# Reviewing a minibinder for a MoaD/ThiS family protein

The site on this MoaD/ThiS family protein from Nitrososphaerota posed a mixed chemical problem: hydrophobic side chains on its strands and a short helix lay among charged groups and exposed loop backbone. An 88-residue helical minibinder had to accommodate both kinds of surface. No binding measurements informed this review; every structure and effect was predicted.

Target sequence: MITVRLLGGVKKIVGQELIRITEPVVKVSYIMDLLRKNAAEPARLNFDNVVIAVNGVDCSILGGMDASAKEGDEVTVVTIVHGGGTAF

Starting binder: SLSPFQQYLKGIREIYQGIKPLLEGKEAPYTVKELREIVNDHHEKFEKANDEGEFDEEDTGFTKAELRRKMKRLFAFFLALLEEVEAQ

Co-folded model of the target and the binder:
Amino acid sequence: MITVRLLGGVKKIVGQELIRITEPVVKVSYIMDLLRKNAAEPARLNFDNVVIAVNGVDCSILGGMDASAKEGDEVTVVTIVHGGGTAF
Amino acid sequence: SLSPFQQYLKGIREIYQGIKPLLEGKEAPYTVKELREIVNDHHEKFEKANDEGEFDEEDTGFTKAELRRKMKRLFAFFLALLEEVEAQ
């Protein structure tokens, strides 16, 4: 199981704190699509204002939307403003 | 053997493991203040190493400037996690 932890503004936008994914391997693009599908305002969730990290490493370093999360991984999603920090 | 950048990523994953119990409200070996200092120290060491050319573009897939932007975003992500802990 892959655990997706939603923090800060992402928690408010999606309305959940935690999502569990039962697939053994997924791409980060799948996770973004899932978050946007559950959000009232999907446009507020994009790669420029959201960090998606796999076990603490920002996916932009791991291949971006093509990076993968696998069974046992913890994915963390937080909003940021351009240039760092959290936003909401 | 791990490349210089892969060794940095190992340290990044360790920082996340240090923050995780605080996010979960569990006993943790480090305080928020200590982890903020660790994050900032790691950021300074990264900047020095990157400026000195320790990270090979062929290994990382990024220019010095690209890598600096991605790592700045990653360190901002850690600071945002610590802000989430403080907001609990």

Each variant changed the binder and was compared with the incumbent, the best design at that point.

## 1. Positions 16 and 83

Arginine went in place of Tyr16, which had touched target Asn55 and Gly56 and hydrogen-bonded to Glu74 and Thr76, and tyrosine in place of Glu83, which had hydrogen-bonded to target Thr86. This variant's predicted binding was far weaker than the incumbent's. No reliable binding arrangement emerged, so contacts could not show which change was responsible.

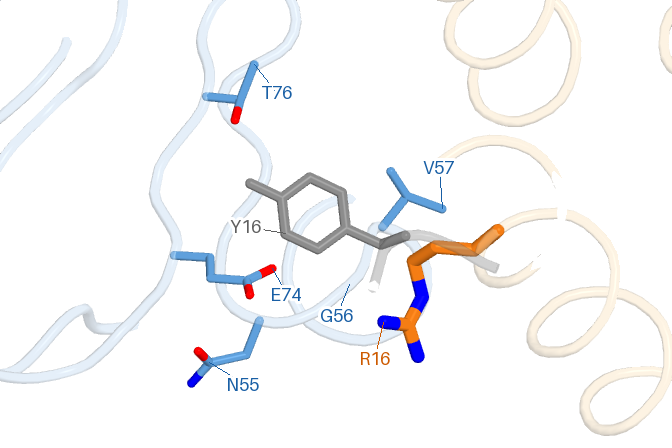
Arginine (orange) in place of Tyr16 (gray), with target Asn55, Gly56, Glu74 and Thr76 (blue). Throughout, dashed lines are the polar contacts of just the one model drawn; only those that persist from model to model count as bonds in the text.

## 2. Positions 12 and 74

Alanine went in place of Ile12, which had grazed target Gly56 and Val57 from helix 1, and methionine in place of Leu74, which had met target Val57, Asp58 and Ile61 from helix 3. The pair was predicted to improve binding, and both changes were carried forward. Met74 kept target Val57 and Ile61, while binder Tyr16 and Met71 gained packing. The helices may have settled more comfortably, though neither change was isolated.

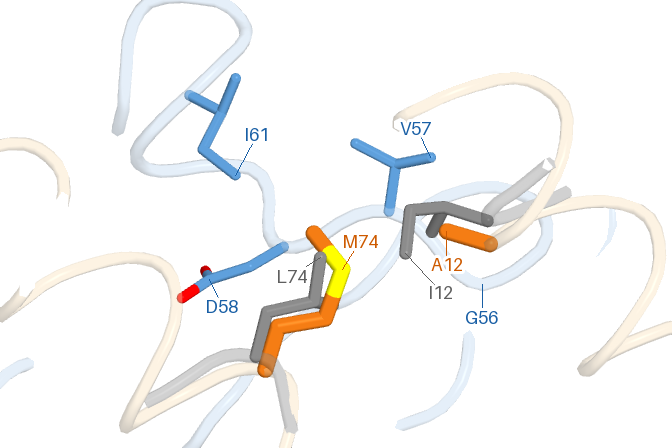
Methionine in place of Leu74 and alanine in place of Ile12, with target Gly56, Val57, Asp58 and Ile61.

## 3. Position 5

Alanine went in place of Phe5, a helix 1 residue resting against target Ile61. Predicted binding was essentially unaffected, and the incumbent stayed. Ala5 lost the contact, but new packing by binder Lys70 and Met74 may have compensated.

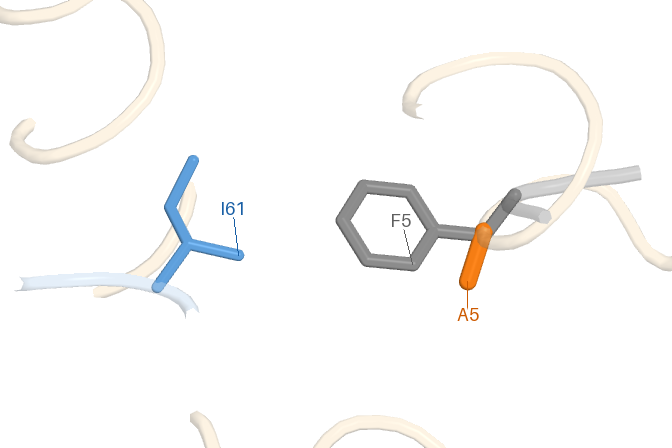
Alanine in place of Phe5, with target Ile61.

## 4. Position 83

Lysine went in place of Glu83, which by then had no lasting target contact from helix 3. The change was expected to leave binding much the same and was not kept. Lysine found no partner either, which probably explained the tolerance for reversed charge.

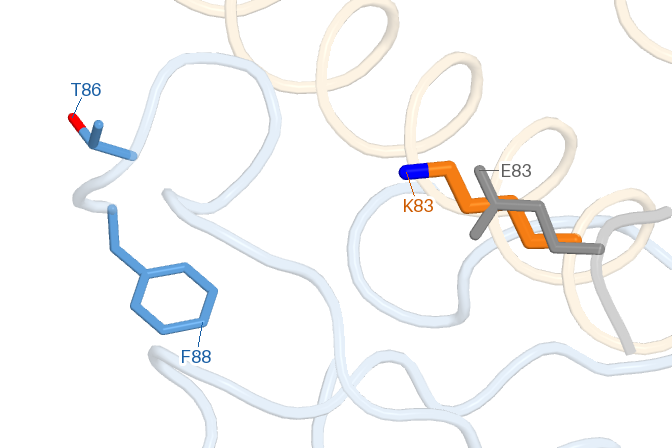
Lysine in place of Glu83, with target Thr86 and Phe88.

## 5. Positions 9 and 62

Phenylalanine went in place of Leu9 on helix 1, and valine in place of Phe62 in a loop; both originals had leaned on target Ile61. Modelled binding was far weaker than the incumbent's. Phe9 reached target Val57 and Ile61, while Val62 lost contact. Uncovering one side of that isoleucine or crowding another could have been responsible.

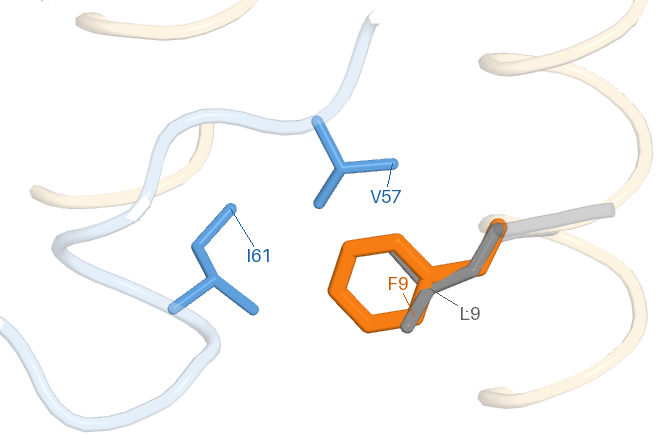
Phenylalanine in place of Leu9, with target Val57 and Ile61.

## 6. Position 73

Tyrosine went in place of Arg73 on helix 3, which had formed a salt bridge with target Asp58 and hydrogen bonds to the backbone of target Phe47 and Val50. The change probably impaired binding, according to the prediction. Tyr73 only brushed target Asp58, presumably because a neutral phenol could reproduce neither arginine's charge nor its spread of hydrogen-bond donors.

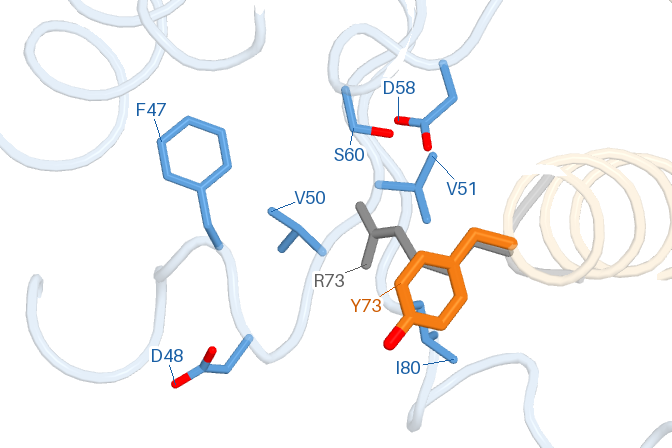
Tyrosine in place of Arg73, with target Phe47, Val50 and Asp58.

## 7. Position 4

Valine went in place of Pro4, which lay early in helix 1 without a persistent target contact. Computed binding improved, and this variant became the incumbent. Val4 also stayed clear of the target; binder Lys70 gained packing against target Ser60, and binder Met71 lost target Ile61. The contacts did not explain the gain, although removing proline may have altered the start of the helix.

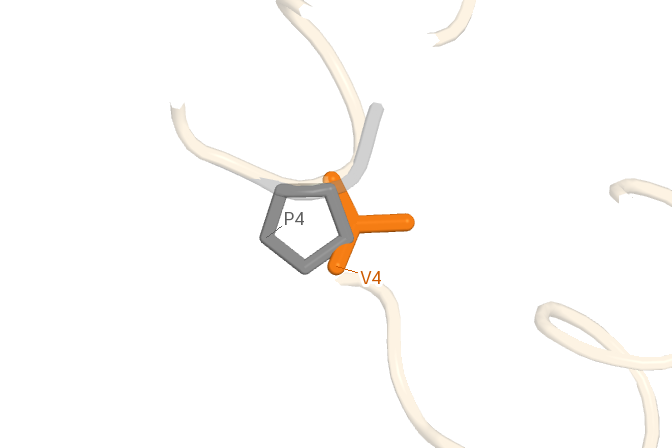
Valine in place of Pro4, with no target residue near enough to draw.

## 8. Positions 20 and 84

Arginine went in place of Lys20, the salt-bridge partner of target Glu74, and tyrosine in place of Glu84, which had touched target Leu7 and hydrogen-bonded to the Gly8 backbone. Together they were expected to weaken binding. Arg20 kept the bridge but approached the like charge of target Arg5; Tyr84 met target Leu7 and Phe88 without the backbone bond. Either the repulsion or the lost bond might have contributed.

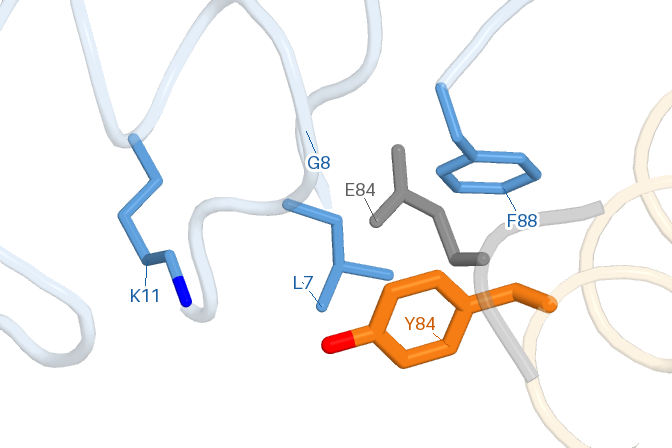
Tyrosine in place of Glu84, with target Leu7, Gly8 and Phe88.

## 9. Position 16

Phenylalanine went in place of Tyr16 on helix 1, which had lain against target Asn55, Gly56 and Glu74, hydrogen-bonding to the last. Predicted binding was on par with that of the incumbent, which stayed. Phe16 retained only target Asn55 and Gly56, suggesting that the ring mattered more than its hydroxyl.

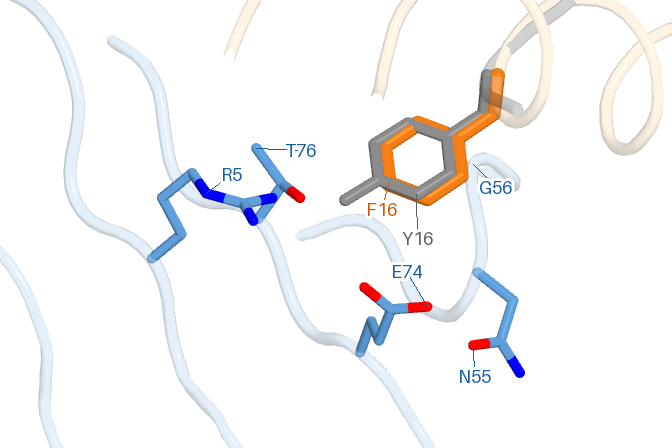
Phenylalanine in place of Tyr16, with target Asn55, Gly56 and Glu74.

## 10. Positions 20 and 24

Glutamine went in place of Lys20 and alanine in place of Glu24, helix 1 residues that had formed salt bridges with target Glu74 and Arg5, respectively. The pair was predicted to impair binding. Both replacements scarcely reached the target. Lost charge pairing was the likely cause, with each bridge's share unresolved.

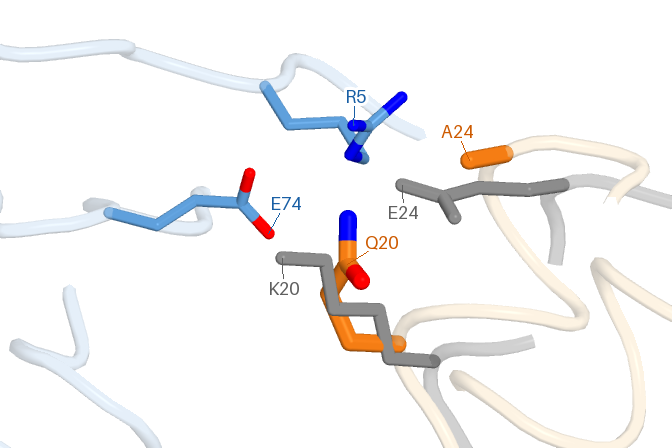
Glutamine in place of Lys20 and alanine in place of Glu24, with target Arg5 and Glu74.

## 11. Positions 13 and 70

Lysine went in place of Arg13, which had touched target Val57, and aspartate in place of Lys70, which had contacted target Ser60 and Ile61 and hydrogen-bonded to the serine's backbone. Predicted binding suffered greatly. Lys13 preserved its contact. Asp70 still touched target Ile61 and bonded to Ser60, but sat near target Asp58. Repulsion between carboxylates was a plausible cause, though the aspartate was never tested alone.

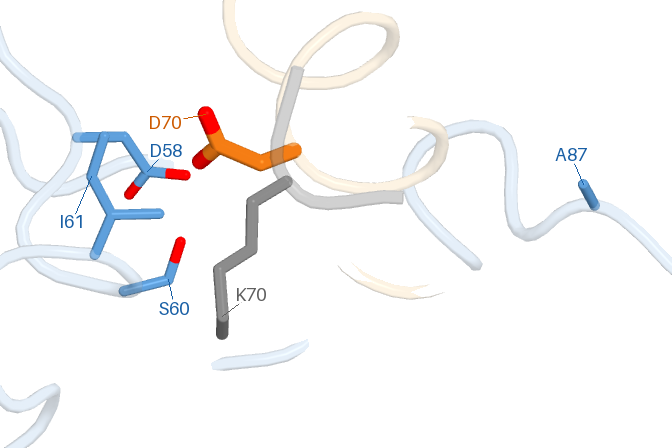
Aspartate in place of Lys70, with target Asp58, Ser60 and Ile61.

## 12. Position 74

Glutamine went in place of Met74, which by then rested against target Val57 and Asp58. The change was expected to tighten binding and was carried forward. Gln74 hydrogen-bonded to the backbone of target Gly56 and Asp58. With a reach similar to methionine's, its amide probably satisfied polar loop groups that a hydrophobic side chain could only cover.

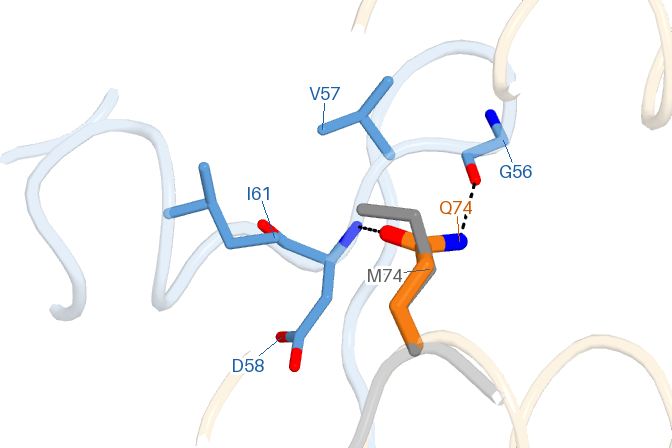
Glutamine in place of Met74, with target Gly56, Val57 and Asp58.

## 13. Position 77

Glutamine went in place of Phe77 on helix 3, which had covered target Val51, Ala53, Gly56, Thr76 and Val78. This variant's computed binding was weaker than the incumbent's. Gln77 kept target Val51 and bonded to the Gly56 backbone, apparently too little to repay the loss of a broad ring against a largely nonpolar strand surface.

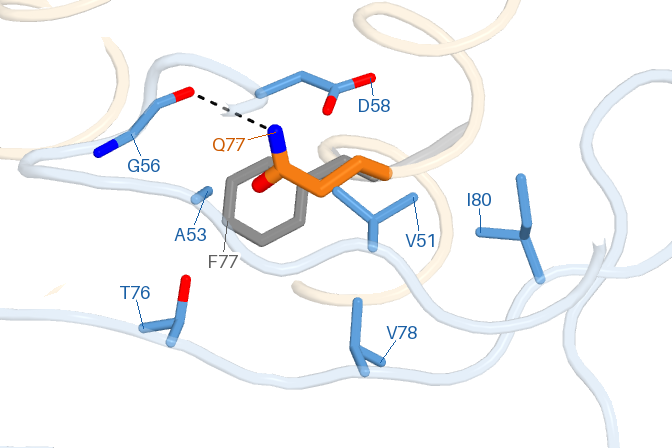
Glutamine in place of Phe77, with target Val51, Ala53, Gly56, Thr76 and Val78.

## 14. Position 72

Arginine went in place of Lys72, a helix 3 residue without a regular target partner. The prediction was that it probably made no difference, and it was not kept. Arg72 preserved the charge and likewise stayed out of contact, a likely reason for the indifference.

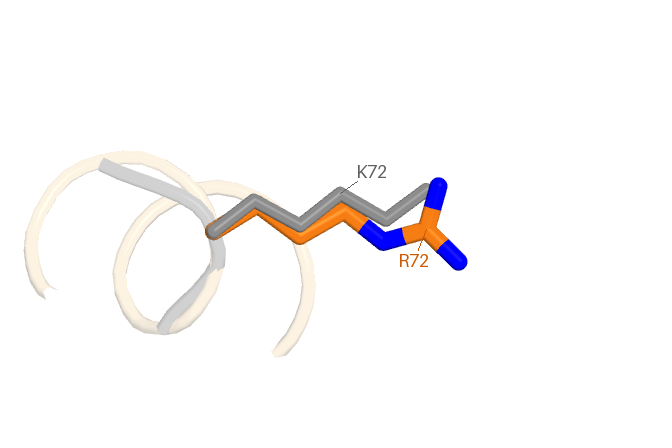
Arginine in place of Lys72, with no target residue near enough to draw.

## 15. Position 71

Glutamine went in place of Met71 on helix 3, which no longer touched the target consistently. Modelled binding was about the same, so methionine stayed. Gln71 was equally disengaged, and new packing of binder Ala76 against target Ile80 and Gly84 brought no evident benefit.

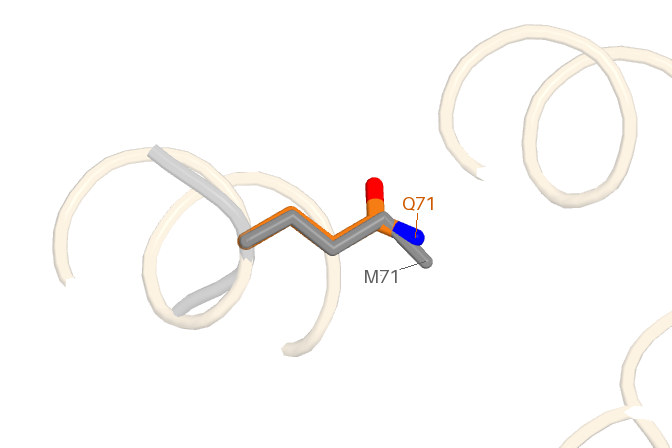
Glutamine in place of Met71, with no target residue in drawing range.

## 16. Positions 23 and 84

Glycine went in place of Leu23, which had skimmed target Leu7, and histidine in place of Glu84, which had engaged target Leu7 and the Gly8 backbone. The pair was expected to leave binding about the same and was not adopted. His84 kept the leucine contact without the backbone bond, and binder Glu24 lost its bridge to target Arg5. Neither lost interaction therefore seemed essential here.

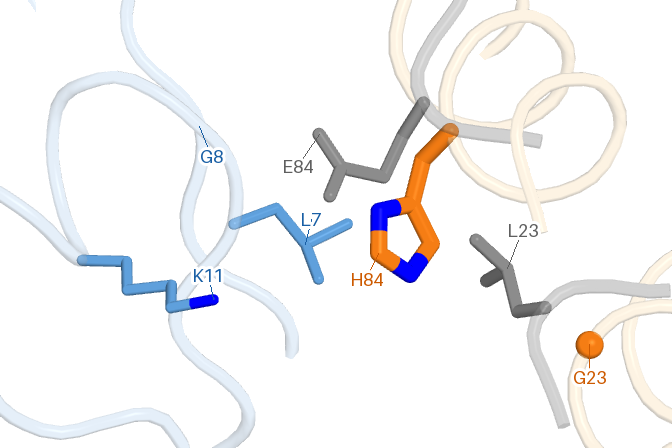
Histidine in place of Glu84 and glycine in place of Leu23, with target Leu7, Gly8 and Lys11.

## The resulting design

The best design was variant 12, with valine in place of Pro4, alanine in place of Ile12 and glutamine in place of Leu74. Its interface was confidently modelled, and its predicted binding was far better than the starting binder's.

Final binder: SLSVFQQYLKGAREIYQGIKPLLEGKEAPYTVKELREIVNDHHEKFEKANDEGEFDEEDTGFTKAELRRKMKRQFAFFLALLEEVEAQ

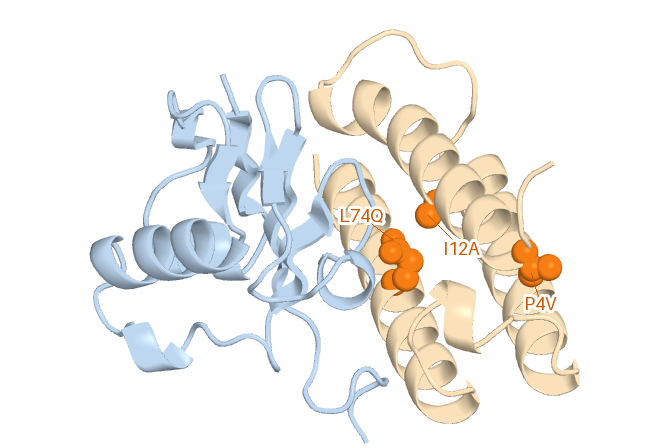
The whole final complex, with the target pale blue, the binder pale orange and side chains that differ from the start as orange spheres.

## What the predictions favored

On binder helix 3, the predictions favored arginine at 73 for target Asp58 and nearby backbone, glutamine at 74 for the target's loop backbone, and a broad hydrophobic ring at 77 for the strand surface. Single changes supported all three. Away from the interface, they preferred valine to proline at 4.

On helix 1, either tyrosine or phenylalanine served at 16. Paired changes gave less certain support for alanine at 12 and lysine at 20, opposite target Glu74, and for keeping binder Leu9, Phe62 and Lys70 around target Ile61. Binder positions 5, 23, 71, 72, 83 and 84 each tolerated a replacement.

The predictions argued against losing the arginine at 73 or the ring at 77 and, more tentatively, against an acid near target Asp58, arginine at binder position 16 or 20, or neutralizing binder Lys20 and Glu24 together.